The site on this HicB family protein from Brevundimonas sp. poses a problem of mixed chemistry: acidic side chains lie among nonpolar patches and exposed backbone, and whatever covers them has to pay for the water it displaces. Our candidate is a helical minibinder of 67 residues. Every structure and every effect on binding here is a computational prediction, not an experimental measurement.

Target sequence: MSTVVYVAIVEGSETEGYSAFFPDLPGCVTASDSMVELIADARDALALHLEGMIEDGDILPPPSVLEAIPHDPEVTEIGRLLVDAEIEDAPVRVNISIGAGLLKRVDTAAQVRGMTRSGLLAEAARQFMGRAVDGPGLREAPPAGFSED

Starting binder: DDELLEELREIVEENPNIKYGMRHILRKLEREDDERRRDRKVRRVLRRYRNQFPRFMRRRRRRRRRR

This is the structural model for those sequences.
């Protein structure tokens, strides 16, 4: 398990409510009625966003250093939060050799499913390993995970 | 009036990479009993999202609003 920290930009006020967004993670946004709620909601939003990226096989963008994030005059920023998350299954980079024809089919299938190449390969590996570990499948397990279309 | 919440839902459905964090907030807002508080939060989320992806999302909202 490892800890990552991302910066959230905070907007709003006590009267209008608060929102926070993560510049490194487009679409990771939350809103709350109070700063106490915002802090908790931002942590939850970050954790869910990263978990989903990992499940899809996406490479996590490297967190920006706090001082490297410019102040954008189009954003009425009232503050910044350093938000941490714990991740158990952070992707690692590996090199593999795979037949060109097979790889083309993998990429086509991934695109149809809205997944990355890495995400499809990881899911296929999980399905294959999950059906053969504890049973008499030492001889021959049915390929239950091949037909999706 | 659920037009604001529905707009947020459509954005989540149309942008797979964005919906992880937006799905979280969408669920919370769908359970918010106070419509005024919910709509205020939805507006803040939509404003930030539109600033990130302004042109991509405008073309689809009028076409799909048939109720």
């Amino acid at each position: 398990m490892s800890t990552v920290v991302y910066v959230a930009i905070v907007e709003g006020s006590e009267t209008e409510g608060y929102s926070a967004f993560f510049p490194d993670l487009p679409g990771c946004v939350t809103a709350s009625d109070s700063m106490v709620e915002l802090i908790a909601d931002a942590r939850d939003a970050l954790a869910l966003h990263l978990e989903g990226m990992i499940e899809d096989g996406d490479i996590l963008p490297p967190p920006s250093v706090l001082e490297a994030i410019p102040h954008d005059p189009e954003v009425t920023e009232i503050g910044r939060l350093l938000v941490d998350a714990e991740i158990e299954d952070a992707p690692v980079r590996v090199n593999i050799s795979i037949g060109a024809g097979l790889l083309k089919r993998v990429d086509t299938a991934a695109q149809v499913r809205g997944m990355t190449r890495s995400g499809l390969l990881a899911e296929a590996a999980r399905q294959f390993m999950g059906r053969a570990v504890d049973g008499p499948g030492l001889r021959e397990a049915p390929p239950a995970g091949f037909s999706e279309d | 009036d659920d037009e604001l919440l529905e707009e947020l839902r459509e954005i989540v459905e149309e942008n797979p990479n964005i919906k992880y964090g937006m799905r979280h907030i969408l669920r919370k807002l769908e359970r918010e009993d106070d419509e005024r508080r919910r709509d205020r939060k939805v507006r803040r989320v939509l404003r930030r999202y539109r600033n990130q992806f302004p042109r991509f999302m405008r073309r689809r909202r009028r076409r799909r609003r048939r109720r």

The starting binder is the first running best, and the model cannot place it on the target with confidence.

## Mutant 1

Here's my read on changing the binder's arginine 40 to threonine and lysine 41 to arginine: probably a loss in affinity. The pair removes a positive charge from helix 3, but neither version docks reliably, so no contact explains the loss. Both changes are dropped.

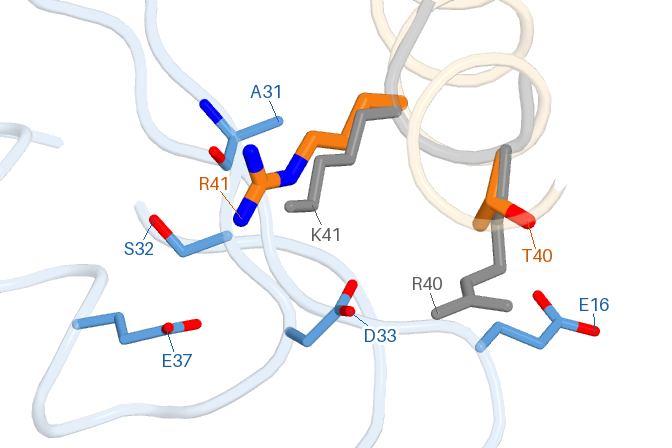
Arginine 40 to threonine and lysine 41 to arginine near target Glu16, Ser32 and Asp33, with old side chains gray, new ones orange and target residues blue. These views use one predicted model apiece and draw its polar contacts as dashes; a bond that most other predictions lack is treated as absent in the text.

## Mutant 2

Carrying arginine 37 to glutamine, lysine 41 to arginine and phenylalanine 53 to leucine, the modelled complex appears less stable than the running best. Helix 3 loses a charge and the following loop an aromatic ring. With the placement still uncertain, I can't apportion blame, and none is kept.

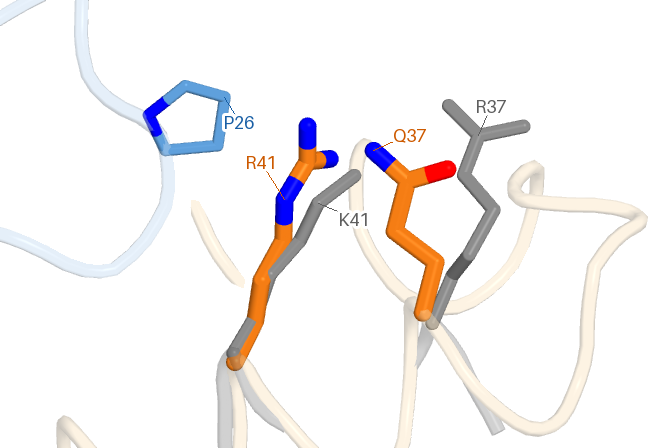
Arginine 37 to glutamine and lysine 41 to arginine, with target Pro26 drawn and the old binder laid onto the new pose.

## Mutant 3

Glutamine 52 to asparagine in the binder is expected to leave affinity intact. This helix 3 amide merely becomes one carbon shorter, and there is no trustworthy interface to inspect. Gln52 stays.

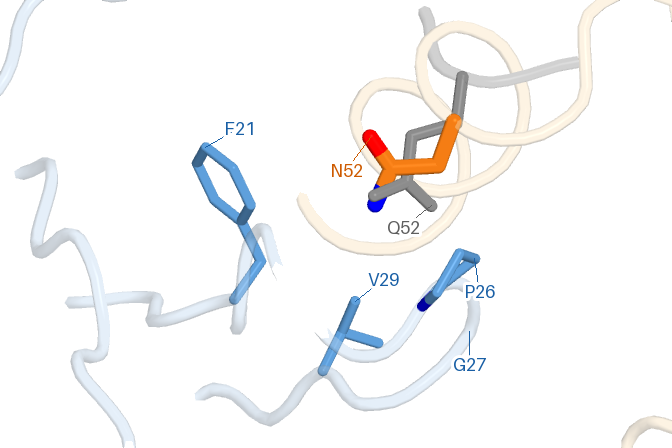
Glutamine 52 to asparagine, with target Phe21, Pro26, Gly27 and Val29.

## Mutant 4

Relative to the running best, glycine 21 to tyrosine, arginine 40 to histidine and glutamine 52 to methionine make a poorer predicted binder. A ring replacing glycine in helix 2 demands much more room, but without a settled pose I can't say that this is the cause. All three are discarded.

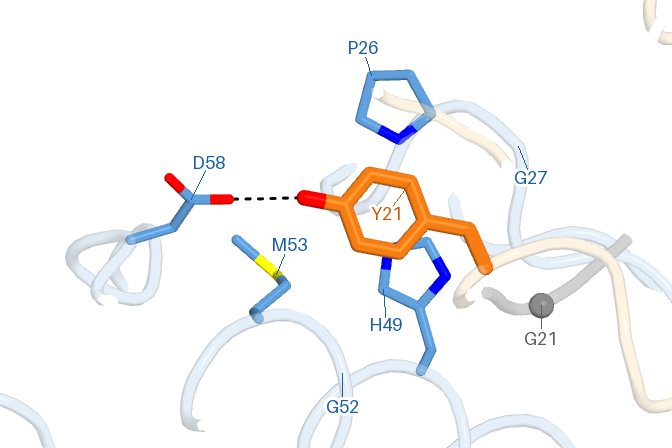
Glycine 21 to tyrosine, with target Pro26, Gly27, His49 and Met53 and the old binder laid onto the new pose.

## Mutant 5

The variant with isoleucine 11 to leucine and valine 45 to isoleucine is predicted to bind about equally well. These conservative changes in helices 1 and 3 leave the docking unresolved, and neither is adopted.

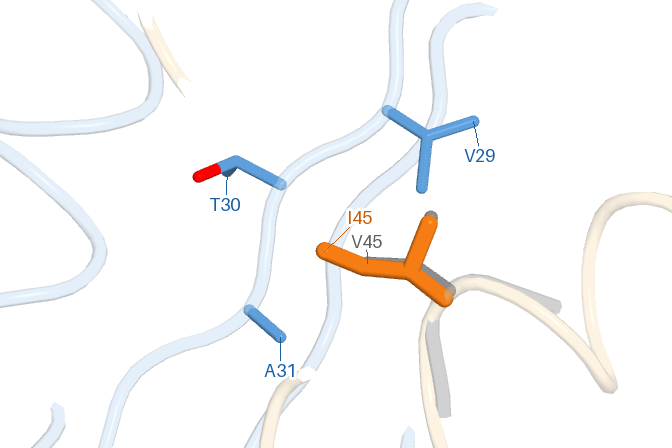
Valine 45 to isoleucine, with target Val29, Thr30 and Ala31.

## Mutant 6

My read on arginine 40 to tyrosine with lysine 41 to glutamate is a predicted loss in affinity. Trading two positive charges for a negative one could be unwelcome beside an acidic target, though no dependable contacts support that guess. We keep the starting binder.

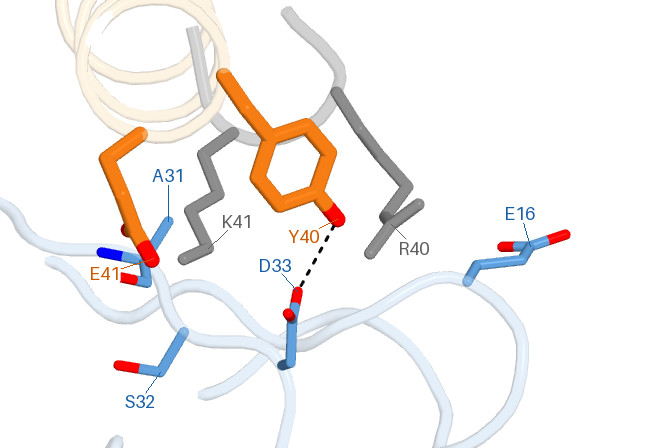
Arginine 40 to tyrosine and lysine 41 to glutamate, with target Glu16, Ala31, Ser32 and Asp33.

## Mutant 7

With arginine 48 to tryptophan and asparagine 51 to arginine, the modelled complex appears more stable than the running best. Now we have a credible pose. On helix 3, the binder's Trp48 lies against target Phe21, Gly27 and Val29, a largely nonpolar patch. Its Arg51 forms a salt bridge with target Glu11 and rests on Glu74 and Val75, using a reach and charge that asparagine lacks. Either change could be responsible, and this mutant becomes the running best.

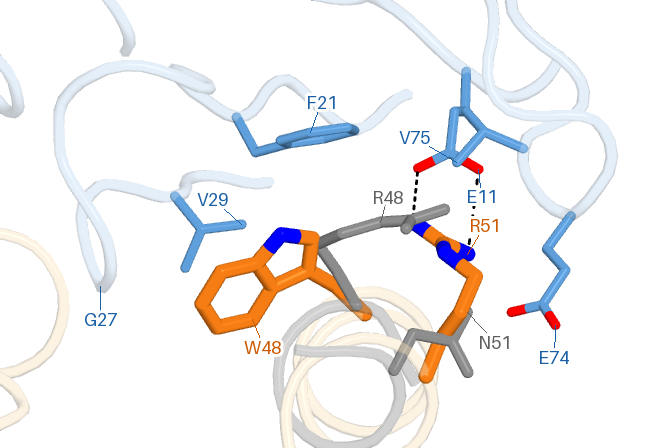
Arginine 48 to tryptophan and asparagine 51 to arginine, with target Glu11, Phe21, Val29, Glu74 and Val75.

## Mutant 8

Histidine 24 to phenylalanine, together with tyrosine 49 to leucine, is expected to raise affinity. On helix 2, the binder's His24 sits against target Asp44, Ala45 and Leu48. Phe24 keeps the first two and exchanges Leu48 for Thr30 and Asp41, its less polar ring perhaps better suited to burial. Nearby, binder Lys28 gains a salt bridge to target Glu37 and hydrogen bonds to Ser32 and the Ala31 backbone, while binder Met22 and Arg44 each lose some packing.

Neither residue at binder position 49 touches the target consistently, although an indirect contribution is possible. Both changes go forward.

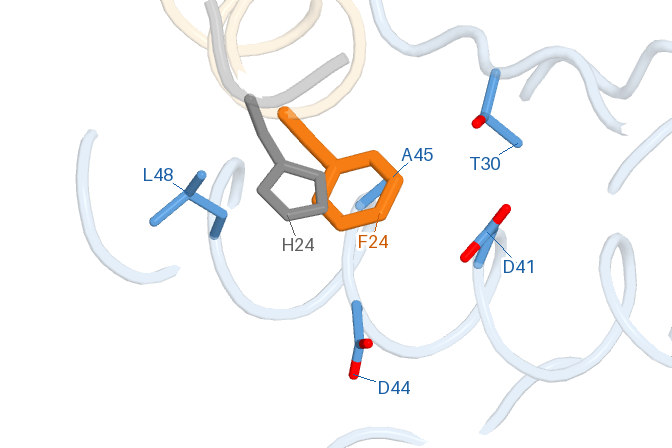
Histidine 24 to phenylalanine, with target Thr30, Asp41, Asp44, Ala45 and Leu48.

## Mutant 9

Against the running best, lysine 19 to arginine, glycine 21 to serine and arginine 44 to lysine make a far poorer predicted binder. The model can no longer place it reliably. In the running best, binder Lys19 only grazes target Asp56, while the Gly21 backbone hydrogen-bonds to target His49. Binder Arg44 lies on target Gly17 and Tyr18, hydrogen-bonding to Ser19 and the Gly17 backbone. Lysine may be unable to reproduce that network, or serine may crowd a close approach. All three are rejected.

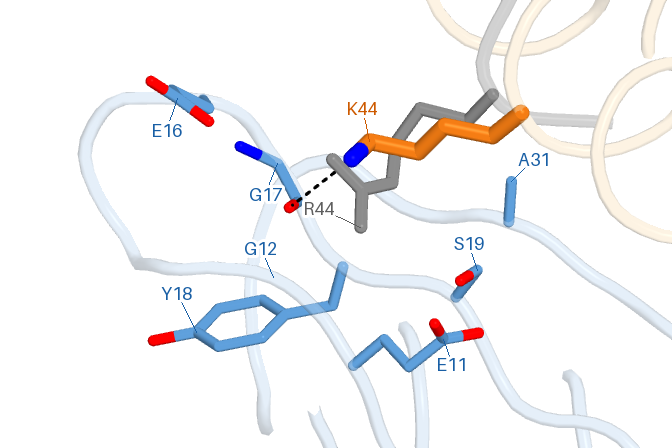
Arginine 44 to lysine, with target Glu16, Gly17, Tyr18 and Ser19.

## Mutant 10

The variant with lysine 28 to glycine and phenylalanine 53 to leucine is predicted to bind far worse. Its pose becomes uncertain. Glycine removes the side chain through which binder Lys28 pairs with target Glu37 and Asp41 and hydrogen-bonds to Ala31 and Ser32, and it may also loosen helix 2. Leucine takes away the flat ring that binder Phe53 lays on target Pro26 and Gly27. Either loss could matter, and neither change is kept.

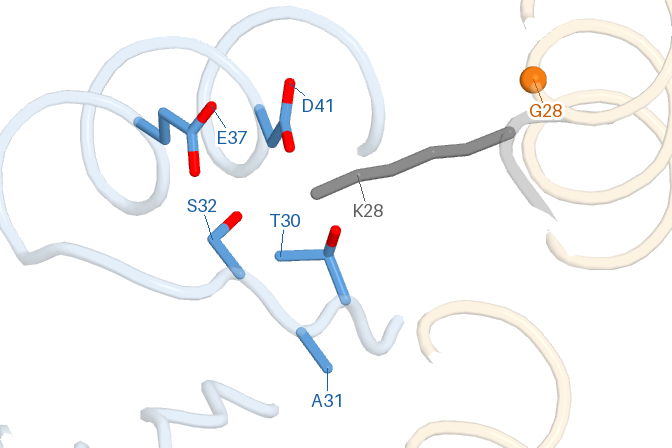
Lysine 28 to glycine, with target Ala31, Ser32, Glu37 and Asp41.

## Mutant 11

I read arginine 37 to histidine with lysine 41 to valine as a likely loss in modelled affinity. Binder position 37 only brushes target Asp33 either way. Binder Lys41, however, forms a salt bridge with that aspartate and lies along Ala31 and Ser32, whereas the short, neutral valine reaches only Ala31. I suspect this lost reach and charge pairing, though small shifts elsewhere complicate the picture. The running best stands.

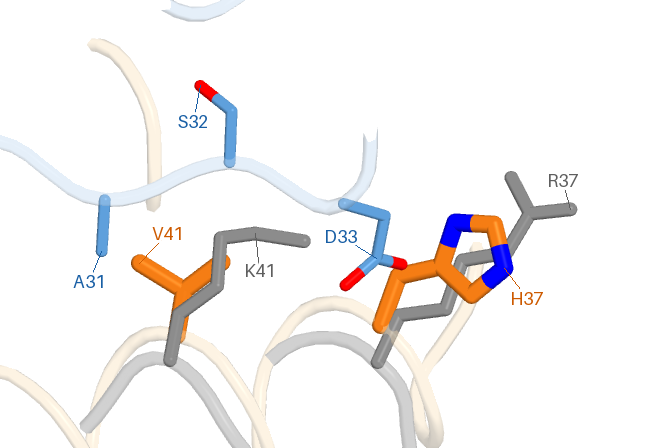
Arginine 37 to histidine and lysine 41 to valine, with target Ala31, Ser32 and Asp33.

## Mutant 12

Carrying isoleucine 25 to valine and arginine 44 to phenylalanine, the modelled complex appears far less stable. No convincing pose survives. Valine trims the binder side chain that covers target Thr30 and Ala31, and phenylalanine cannot donate Arg44's hydrogen bonds to target Gly17 and Ser19. This is the second steep predicted drop involving Arg44, though again it isn't changed alone. Both changes are dropped.

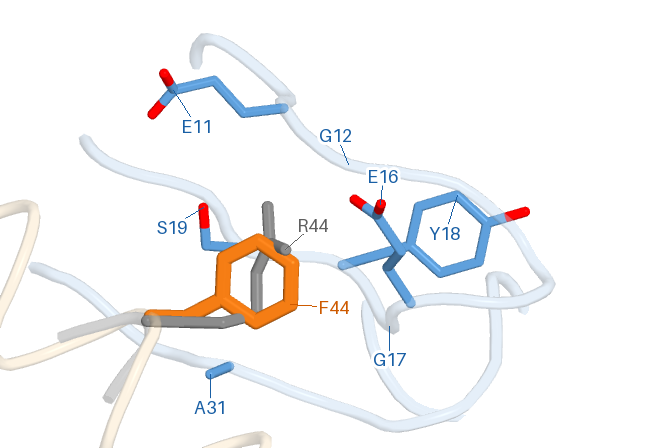
Arginine 44 to phenylalanine, with target Glu16, Gly17, Tyr18 and Ser19.

## Mutant 13

Tyrosine 20 to lysine in the binder is expected to raise affinity. At the start of helix 2, Tyr20 lies over target His49, Gly52, Met53 and Asp56, hydrogen-bonding to Asp56 and Asp58. Lys20 keeps the packing on Gly52 and Met53 and forms salt bridges with both aspartates. Binder Arg23 also picks up a hydrogen bond to the backbone of target Leu48. This single change earns the credit, presumably because a charged tip suits paired carboxylates better than a hydroxyl does. It joins the running best.

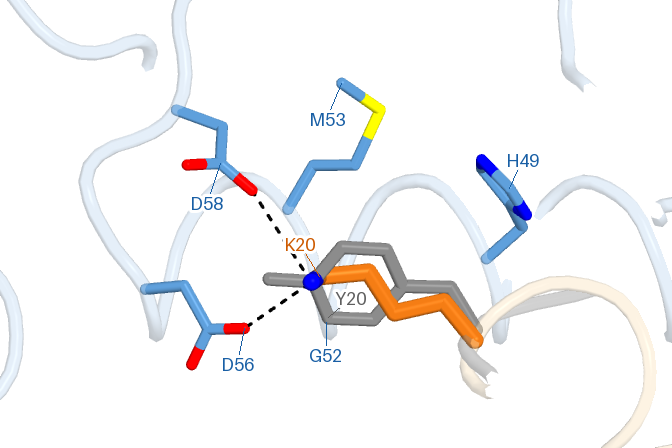
Tyrosine 20 to lysine, with target His49, Gly52, Met53, Asp56 and Asp58.

## Mutant 14

Relative to the running best, arginine 37 to lysine, tryptophan 48 to arginine and glutamine 52 to glutamate make a better predicted binder. Binder position 37 remains marginal. The restored Arg48 still covers target Phe21 and Val29, plausibly with its aliphatic stem, so tryptophan is not required here. Where binder Gln52 scarcely reaches target Phe21 and Val75, Glu52 settles on Pro26 and hydrogen-bonds to the Gly27 backbone.

Meanwhile, binder Lys19 takes over target Gly52 and Met53 from Lys20 and also meets His49. I can't credit one change for such a broad adjustment, and all three go forward.

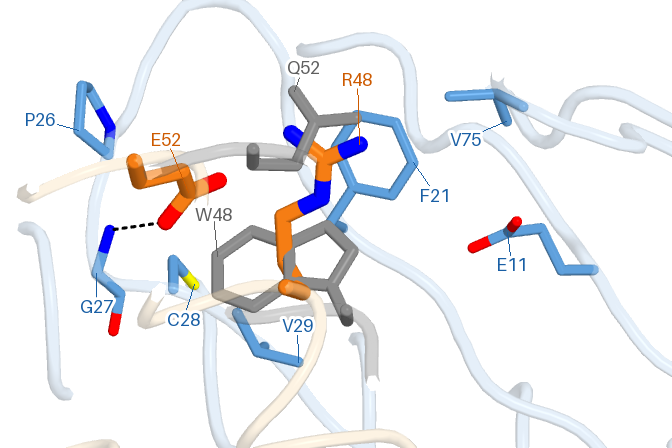
Tryptophan 48 to arginine and glutamine 52 to glutamate, with target Phe21, Pro26, Gly27 and Val29.

## Mutant 15

The isoleucine 25 to valine variant is predicted to bind about equally well. The smaller binder residue keeps target Thr30 but lets go of Ala45, and binder Leu49 slips off target Val29, at no evident cost. That points toward Phe44 as the trouble in mutant 12, although the background has since changed. Ile25 stays.

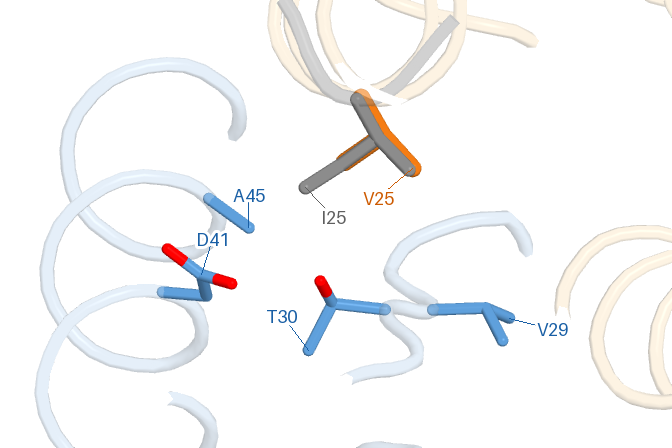
Isoleucine 25 to valine, with target Val29, Thr30, Asp41 and Ala45.

## Mutant 16

My read on asparagine 17 to alanine with glycine 21 to serine is a large predicted loss in affinity. In the binder's loop, Ala17 gives up Asn17's faint contacts with target Pro26 and His49. Ser21 actually gains packing and a hydrogen bond with target His49, but binder Lys19 loses its packing on His49, Gly52 and Met53. Perhaps a side chain at 21 displaces the neighbouring loop. That fits the earlier serine and tyrosine mutants, though none isolates this position. Neither change is kept.

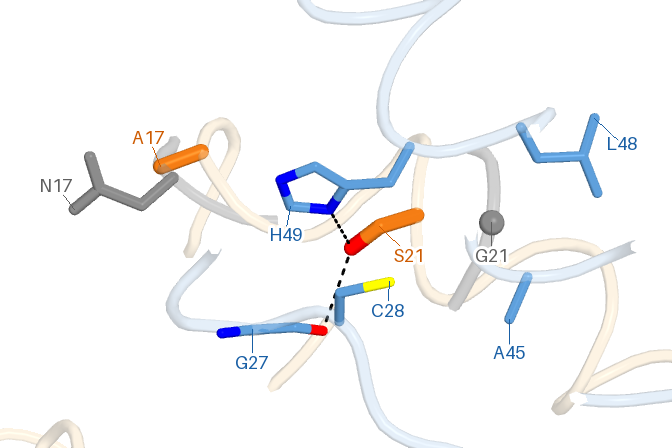
Asparagine 17 to alanine and glycine 21 to serine, with target Gly27, Ala45, Leu48 and His49.

## What the target asks of a binder

The best design overall is mutant 14, with a confidently modelled interface and far better predicted binding than the start.

Final binder: DDELLEELREIVEENPNIKKGMRFILRKLEREDDERKRDRKVRRVLRRLRREFPRFMRRRRRRRRRR

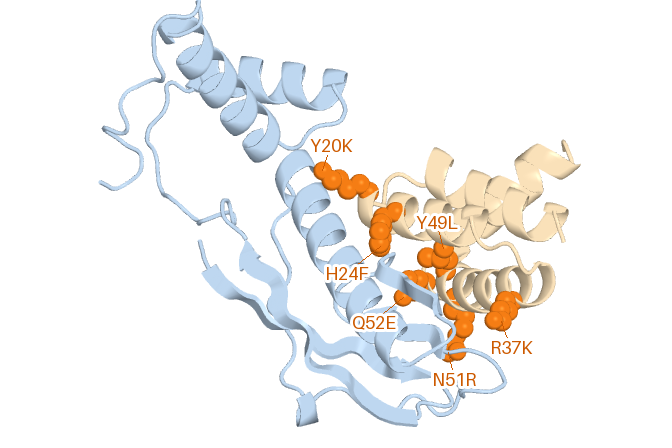
The whole final complex, with the target pale blue, the binder pale orange and side chains that differ from the start as orange spheres.

The predictions favor long, positively charged side chains facing the target's acidic groups. Binder Lys19 pairs with target Asp56 and Asp58, Lys20 with Glu51 and Glu55, Lys28 with Asp41, Lys41 with Asp33, and Arg51 with Asp72 and Glu74. Of these, only Lys20 is supported by a change made alone.

Between the charges, the models favor close packing. Binder Phe24 lies on target Asp44 and Leu48, and Ile25, where valine also serves, on Thr30 and Ala45. Binder Met22, Val45, Arg48 and Leu49 surround target Val29, while Glu52 and Phe53 cover target Pro26 and Gly27.

They also favor keeping binder Arg44 against target Gly17 and Ser19, and leaving glycine at binder position 21. I would avoid replacing either, stripping the charge from Lys28 or Lys41, or removing the Phe53 ring, bearing in mind that each of these cautions comes from mutants with several changes at once.